# Designing an antibody Fv against a DUF7683 protein

The target was a DUF7683 domain-containing protein from Mycobacteriaceae.

Target sequence, whose residues carry no prefix: MLSWWLQGFDRTTERLVQETHLPRLTVAAIRAILNVDDDIPVEPFDFDIPNLDAVRALAAYADEPAAIDETLIYQLGCYEAS

Starting Fv, numbered sequentially along its heavy (H:) and light (L:) chains: VH: QVQLQQSGPELVRPGASVKMSCKASGYTRRRSYFHWVKQRPGQALEWIGMIVPDFDYETLNQKFRGKATLNVDKSSNTAYMQLSSLTSEDSAVYYCARKDIFRMYWGQGTTLTVSS VL: DIQMTQSPASLSASVGETVTITCRASENRNNSLTWYQQKQGKSPQLLVYNDSKVAEGVPSRFSGSGSGTQFSLKINSLQPEDFGGYFCQHDPPAYRTFGGGTKLEVK

The two are predicted to dock like this:
């Protein structure tokens, strides 16, 4: 089963240091927030998130409020459930 | 780290087809994308296309539709590119590349010479 | 599709000079920008990624800057080994867009 994750990476160590599950995120929301063309599927890709406003918009699809750390690099990814 | 080993140089005649390979090693658990890039002598790099093995998804630069066909053998972690209807314009070095989280890793290149 | 405009296409400089190469994206898609060095007959070698992060093993005289649509690679105090090709890469999800390249030649 595929699920969407907001992932924060430390700029210096490049390690994954924050993960937030986005269970309510839809493909339509991804395309709107990240400006993804309609002919590109979203599930195969990891997306760099361009700015903090986009990070906050995606984070709204979490079950619980996520703390946004401005020092991190954020990506959005779709992964099979473990 | 990821290592990419490309197949050896090819010398072919116009009108033929050629199939190149790119075997990845040292990377087994992360989603990755195989990219293919063309570079003619003294020219800029030109993106051909990509394939995402886990989703059986491929996309091509419009310039290469009908020219290039991309495939992957997931069991051997080997990407393939076939070029068809070869002309002298196809003579180039072809690179495969894969991205980890932040950066691309490049193969050593495969030289294709199309000679009458 | 995003177009990358790299300038200058050719640059002559002397050892010890400081040079700047620029890339401009036709749209702000906020994807990361990467700088490569490419010597004749070799595959690209990473210099700077994530706009400004200098890769391990790359001399500190290399630096990257910029964001959005405007990006620069700066090489302080050129060394003889720095002459060669340079190009940028914009990394959208479904495709890769390369700058046209800069040939850095000794004056």
């Amino acid at each position: 089963m595929l699920s969407w994750w907001l992932q924060g990476f430390d700029r210096t160590t490049e390690r994954l240091v924050q993960e937030t599950h986005l269970p309510r995120l839809t493909v339509a929301a991804i395309r709107a927030i990240l400006n993804v063309d309609d002919d590109i599927p979203v599930e195969p890709f990891d997306f760099d998130i361009p700015n903090l406003d986009a990070v906050r918009a995606l984070a709204a699809y979490a079950d619980e409020p996520a703390a946004i750390d401005e020092t991190l690099i954020y990506q959005l990814g779709c992964y099979e459930a473990s | 780290q990821v290592q990419l080993q490309q197949s050896g140089p090819e010398l072919v005649r116009p009108g033929a087809s050629v199939k190149m390979s790119c075997k990845a090693s040292g990377y087994t658990r992360r989603r990755s994308y195989f990219h293919w890039v063309k570079q003619r002598p003294g020219q800029a790099l030109e993106w051909i296309g990509m394939i995402v093995p886990d989703f059986d998804y491929e996309t091509l630069n419009q310039k290469f539709r009908g020219k290039a066909t991309l495939n992957v053998d997931k069991s051997s972690n080997t990407a393939y590119m076939q070029l068809s209807s070869l002309t002298s314009e196809d003579s180039a070095v072809y690179y495969c590349a894969r991205k980890d989280i932040f950066r691309m890793y490049w193969g050593q290149g495969t030289t294709l010479t199309v000679s009458s | 599709d995003i177009q990358m405009t790299q300038s200058p296409a050719s640059l002559s400089a002397s050892v010890g000079e400081t040079v700047t190469i620029t890339c401009r994206a036709s749209e702000n898609r906020n994807n990361s920008l990467t700088w490569y060095q490419q010597k004749q007959g070799k595959s690209p070698q990473l210099l700077v990624y994530n706009d400004s992060k200098v890769a391990e093993g790359v001399p500190s005289r290399f630096s990257g800057s910029g964001s959005g649509t405007q990006f620069s690679l700066k090489i302080n105090s050129l060394q003889p080994e720095d002459f060669g090709g340079y190009f940028c890469q914009h990394d959208p999800p479904a495709y890769r867009t390369f700058g046209g390249g800069t040939k850095l030649e000794v004056k």

Every structure and outcome here was computed, and none rests on a binding measurement.

## The heavy-chain loops CDR-H3 and CDR-H2

The first variant carried H:F102→Y in CDR-H3, where phenylalanine rested against the target's F9, E14 and I73. Predicted binding was essentially unchanged, so the starting design remained the incumbent, our best so far. Tyrosine kept only I73, while H:R29 gained a salt bridge to D46 and H:D100 approached the like-charged E14. Gains and losses may have cancelled.

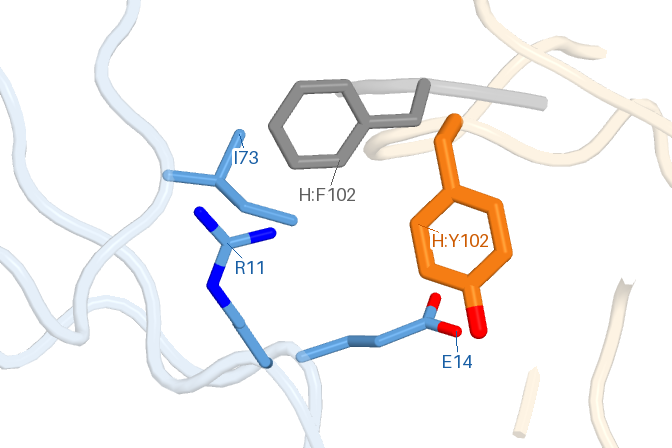
H:F102→Y near R11, E14 and I73, with the old binder laid onto the new pose (old side chain gray, new orange, target residues blue). Throughout, dashed lines are the polar contacts of just the one model drawn; the text goes by what most predictions agree on, which may be fewer bonds.

Over in CDR-H2, H:F55→W enlarged a ring that lay against E43 and P44. The modelled interface neither improved nor deteriorated, and the incumbent stayed. Tryptophan kept both partners and reached the target's L2, while H:R30 met Y79. Additional contact, then, did not guarantee a benefit.

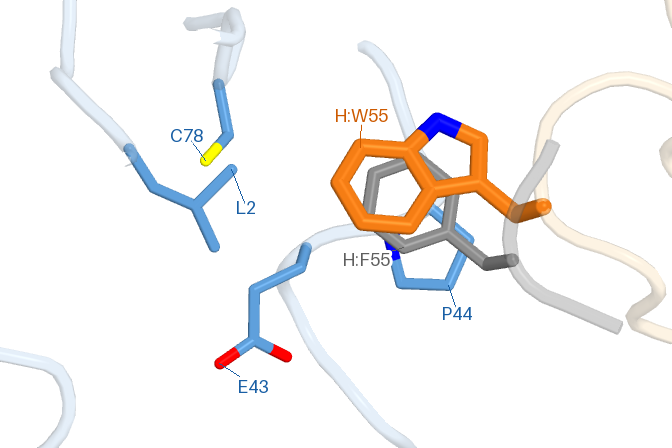
H:F55→W beside target residues L2, E43, P44 and C78.

Back in CDR-H3, H:K99→P replaced a lysine that only grazed D48. This was computed to be about neutral and was not kept. Proline made no lasting contact with the target, which suggested that the lysine had contributed little in this setting.

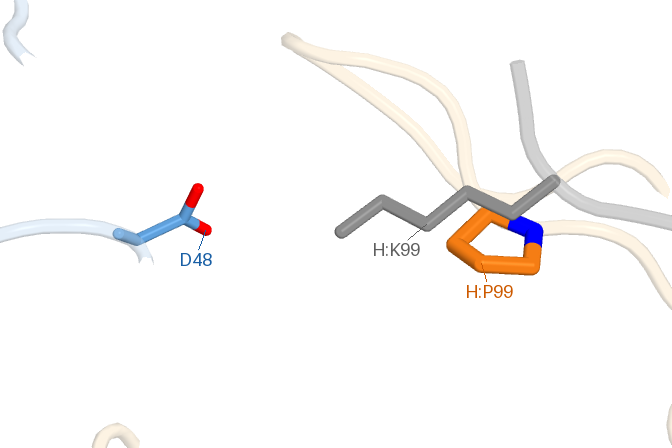
H:K99→P with the target's D48.

Then came H:I101→L, at an isoleucine that touched F9. The variant was a better predicted binder and became the incumbent. Leucine reached E14 and Q75 as well as F9. Its neighbor H:F102 left F9 and E14 to lie against D48 and form a backbone hydrogen bond with it, although H:D100 drew near E14. Moving the side chain's branch one carbon outward probably let the loop settle differently.

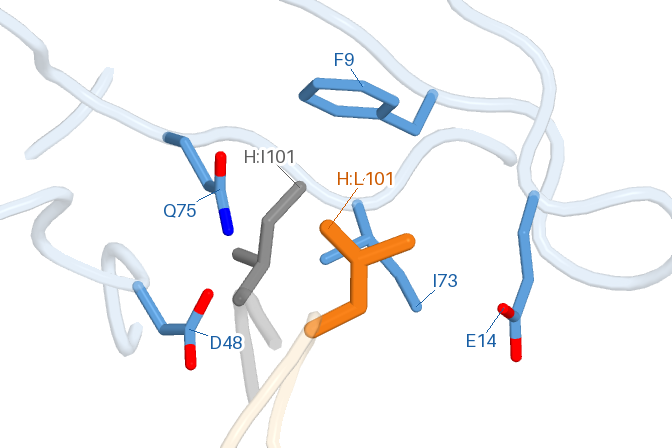
H:I101→L among F9, E14, D48, I73 and Q75, with the old binder laid onto the new pose.

On that background, H:F102→L replaced a residue that now touched D48, P50 and I73 and made the backbone bond to D48. Predicted binding was reduced, so phenylalanine stayed. Leucine touched only E14 and I73, H:R29 changed partners, and L:N50 lost its hydrogen bond to P50. The broad ring seemed to span this surface better than a branched aliphatic group.

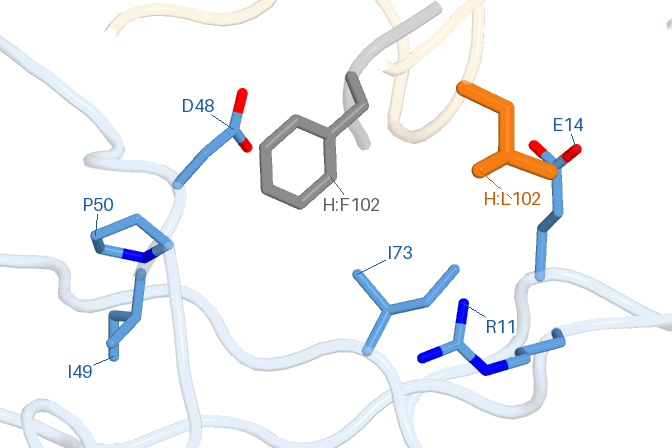
H:F102→L amid R11, E14, D48, I49, P50 and I73.

## The surfaces around P50 and P44

In CDR-L2, L:N50→H replaced an asparagine that sat against P50 and hydrogen-bonded to its backbone. The replacement was predicted to destabilize the complex and was dropped. Histidine still touched P50 but lacked the bond, and H:F102 lost its hold on D48. Perhaps the bulkier ring could not reproduce the amide's geometry.

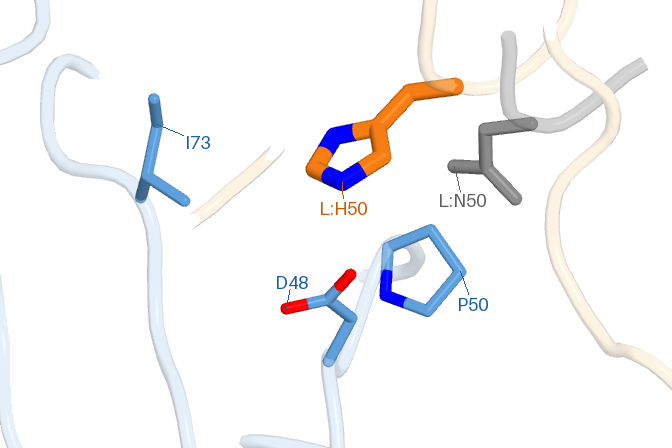
L:N50→H near D48, P50 and I73.

H:F55→W returned, now alongside H:L101, with the phenylalanine again resting on E43 and P44. This variant was a poorer predicted binder, and the incumbent stood. Tryptophan added the target's L2 as before, and H:R31 gained packing against F45. The contacts did not explain the decline.

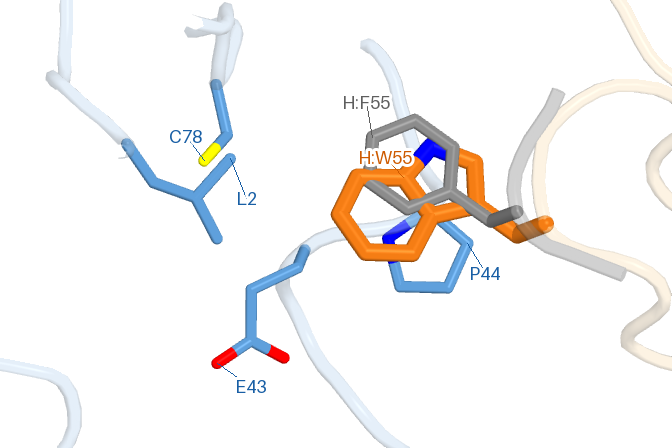
H:F55→W with target residues L2, E43, P44 and C78.

H:F102→V put a small, branched side chain where the ring had covered D48, P50 and I73. The modelled interface deteriorated, and valine was discarded. Only the I73 contact survived, and the backbone bond to D48 was gone. Valine was probably too short to bridge the patch.

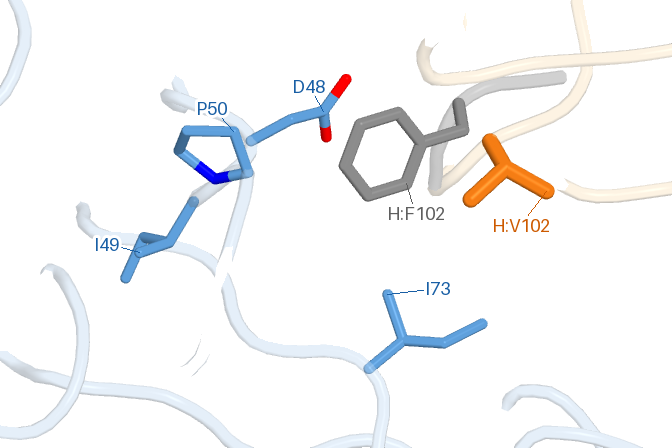
H:F102→V beside D48, I49, P50 and I73.

With H:F55→L, an aliphatic group took the place of the ring over E43 and P44. This was computed to be unfavorable and was not retained. Leucine held P44 but lost E43. Farther away, H:R29 let go of F9 and E14, and H:L101 traded packing for a backbone bond at Q75. Reduced coverage of E43 may have been part of the cost.

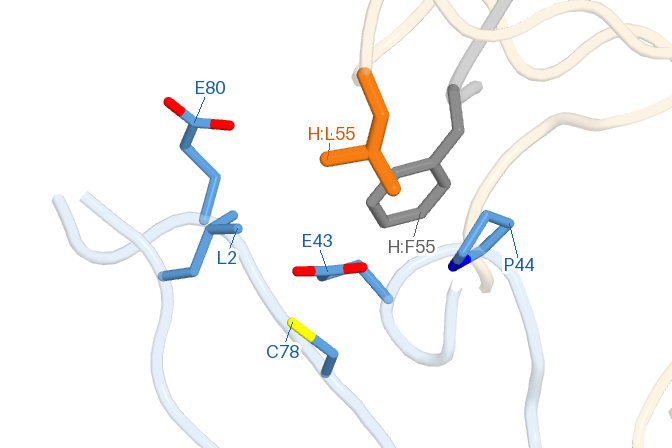
H:F55→L near target residues L2, E43, P44, C78 and E80.

In the same loop, H:Y57→P replaced a tyrosine lying across P41, P44 and F45. Predicted binding was reduced, and tyrosine stayed. Proline found no stable partner, and the Fv shifted. H:R31 lost its bonds to P44 and D46, while the light chain made new contacts, including a salt bridge from L:R96 to D37. Either the missing ring or proline's backbone constraint could have been responsible.

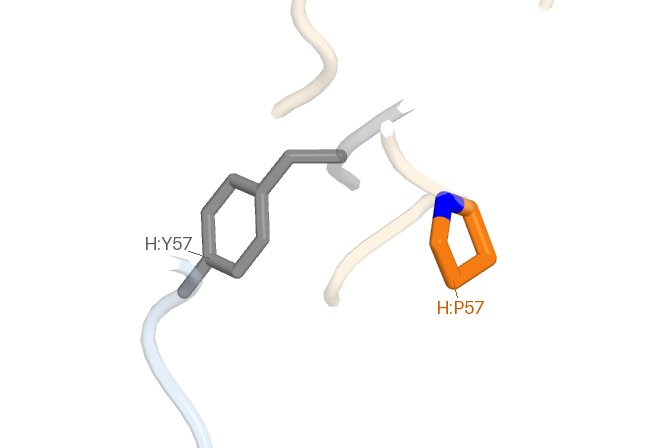
H:Y57→P, with the old binder laid onto the new pose and no target residue near enough to draw.

## The acidic stretch at D46 and D48

That brought us to CDR-H1 and H:R31→K. The arginine formed a salt bridge with D46, leaned on P44 and D46, and hydrogen-bonded to the backbones of P44, F45 and C78. The modelled interface improved, giving us a new incumbent. Lysine kept the salt bridge, exchanged the P44 backbone bond for one to E43, and added packing against Y79. Its compact charged tip may have fitted better among the backbone carbonyls. Meanwhile, H:L101 gained a backbone bond to D48, and H:D100 bonded to Q75, now lying near D48 instead of E14.

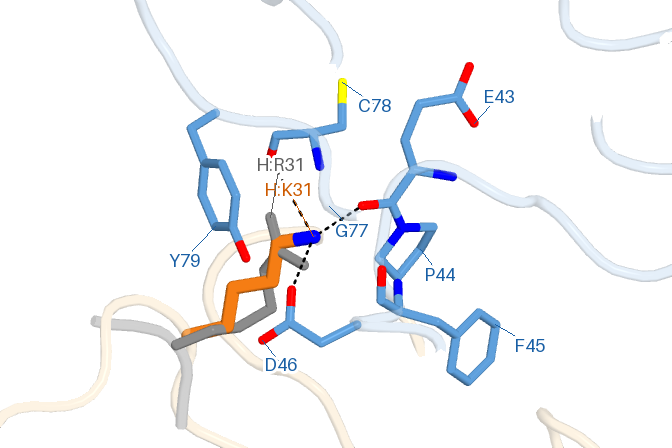
H:R31→K among E43, P44, F45, D46, C78 and Y79.

H:F102→L was tried on this incumbent, where phenylalanine covered D48, I49, P50 and I73. The result was a poorer predicted binder, which was set aside. Leucine retained only I73, and the new hydrogen bonds from H:D100 and H:L101 disappeared. Apparently the ring helped position its neighbors too.

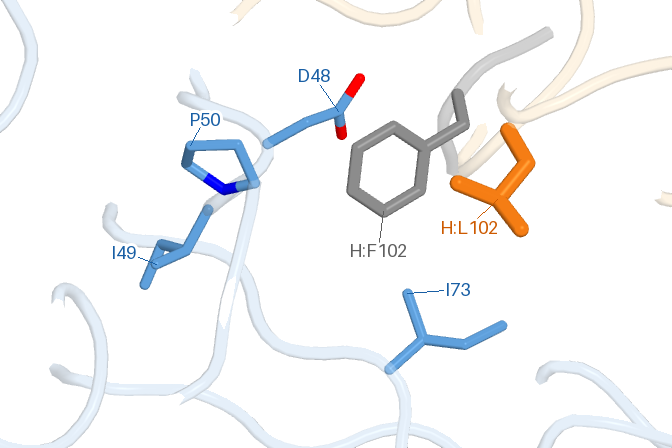
H:F102→L with D48, I49, P50 and I73.

H:K99→Y replaced a lysine that by now formed a salt bridge with D48. It was predicted to stabilize the complex and was carried forward. Yet tyrosine only brushed D48. Elsewhere, H:Y105 settled against E14 and H:L101 lost its packing on Q75. These contacts offered no clear explanation, though the ring may have supported the loop in a way that neither lysine nor the earlier proline did.

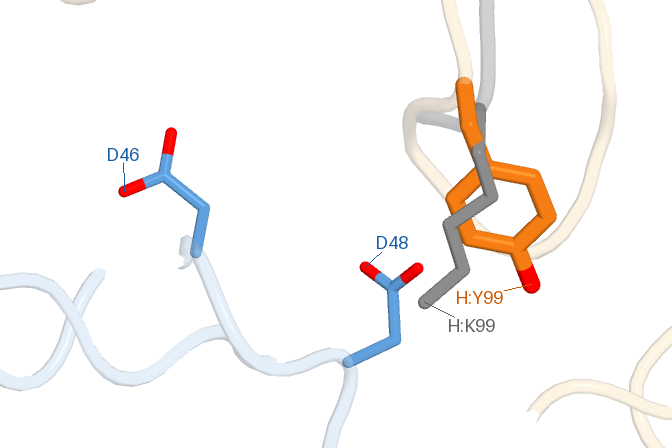
H:K99→Y near D46 and D48.

## The loops CDR-L1 and CDR-H1

On the light chain, L:S32→F enlarged a serine that made only glancing contact with P50. The replacement was computed to be unfavorable, so serine remained. The ring did sit against P50, and H:Y99 and H:L101 gained contacts with D48 and Q75, respectively. However, H:R30 lost a salt bridge to E19 and L:R29 a backbone bond to N35. Those losses may have outweighed the gains.

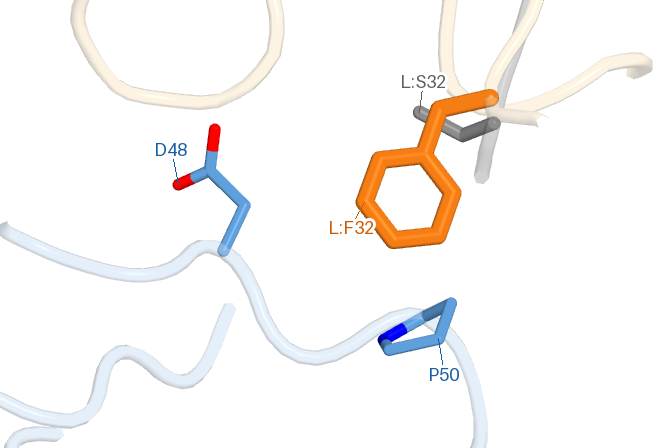
L:S32→F beside D48 and P50.

On the heavy chain, H:R29→F replaced an arginine that lay against F9, paired with the charge of D46 and hydrogen-bonded to Q75. Predicted binding was greatly reduced, and the incumbent held. The variant could not be placed reliably on the target, leaving no new contacts to interpret. A likely reason was that phenylalanine could supply neither the charge nor the hydrogen bond.

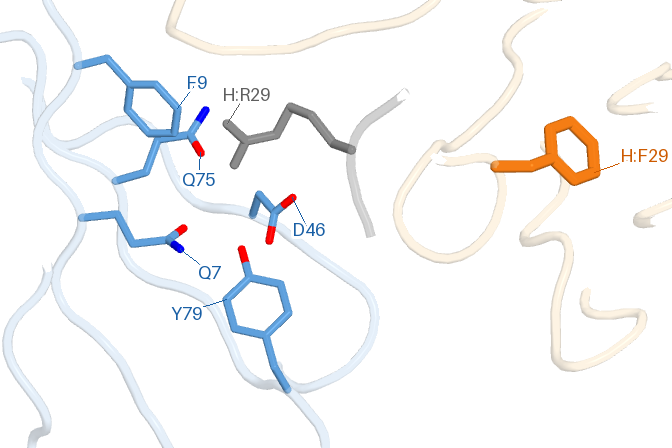
H:R29→F near Q7, F9, D46, Q75 and Y79, with the variant laid onto the earlier design's pose.

## The aromatic side chains of CDR-H3 and CDR-H2

H:F102→L came up with H:Y99 in place, the ring still spanning D48, I49, P50 and I73. This was a far poorer predicted binder and was rejected. Leucine kept I73 and D48, backbone bond included, but lost I49 and P50. H:Y105 also lost its packing on E14, as did L:Y49 on I73. Preserving the backbone bond seemed insufficient without the ring's breadth.

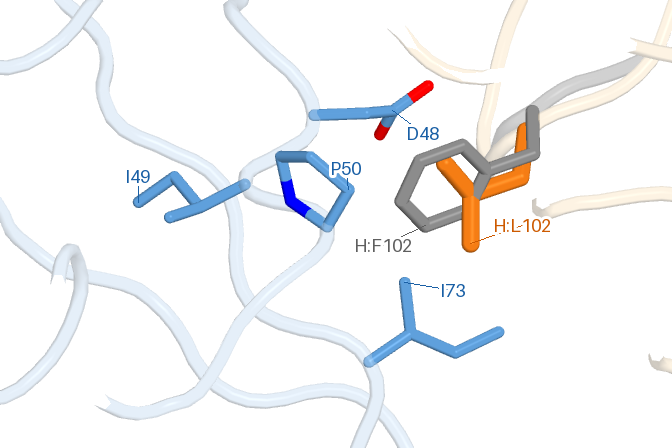
H:F102→L alongside D48, I49, P50 and I73.

H:F55→W was applied to the same incumbent, whose phenylalanine still touched E43 and P44. Predicted binding was about the same, so the replacement was not adopted. Tryptophan again reached the target's L2, while H:Y105 lost its packing on E14. That extra reach had brought no predicted advantage on any background.

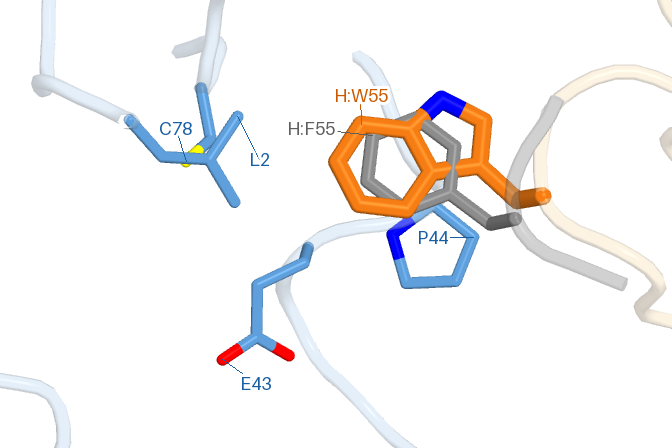
H:F55→W amid target residues L2, E43, P44 and C78.

## The interface as a whole

The best design combined H:I101→L, H:R31→K and H:K99→Y. It was a far better predicted binder than the start, with a confidently modelled interface.

Final sequence: VH: QVQLQQSGPELVRPGASVKMSCKASGYTRRKSYFHWVKQRPGQALEWIGMIVPDFDYETLNQKFRGKATLNVDKSSNTAYMQLSSLTSEDSAVYYCARYDLFRMYWGQGTTLTVSS VL: DIQMTQSPASLSASVGETVTITCRASENRNNSLTWYQQKQGKSPQLLVYNDSKVAEGVPSRFSGSGSGTQFSLKINSLQPEDFGGYFCQHDPPAYRTFGGGTKLEVK

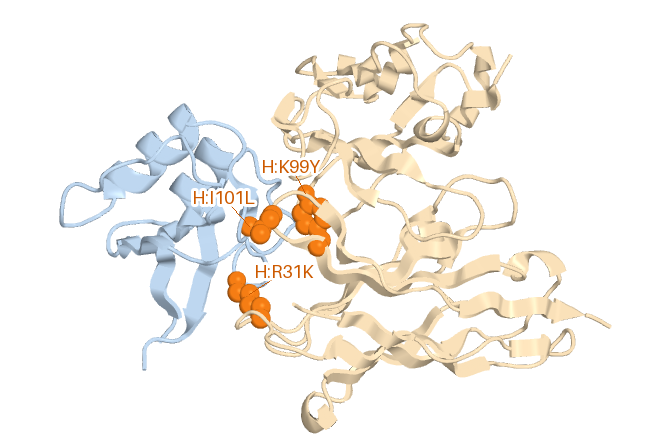
The final complex, with the target pale blue, the binder pale orange and the side chains that differ from the start as orange spheres.

So what did this target want from a binder? Around D46, the predictions favored positive side chains able to donate hydrogen bonds: arginine at H:29 and lysine at H:31. Over the surface around P44, they favored aromatic rings at H:55 and H:57, with phenylalanine sufficient at H:55.

In CDR-H3, they favored leucine at H:101 against F9, tyrosine at H:99 despite its scant contact, and a broad ring at H:102 across D48, I49, P50 and I73. Tyrosine matched phenylalanine at H:102, but was tried only on the starting design. On the light chain, asparagine at L:50, bonded to the backbone of P50, was preferred to histidine, and a small serine at L:32 to phenylalanine.

The predictions argued against aliphatic replacements at H:55 or H:102, proline at H:57, and an uncharged ring at H:29. They also discouraged adding bulk merely to gain a contact, since local gains often came with losses elsewhere in the interface.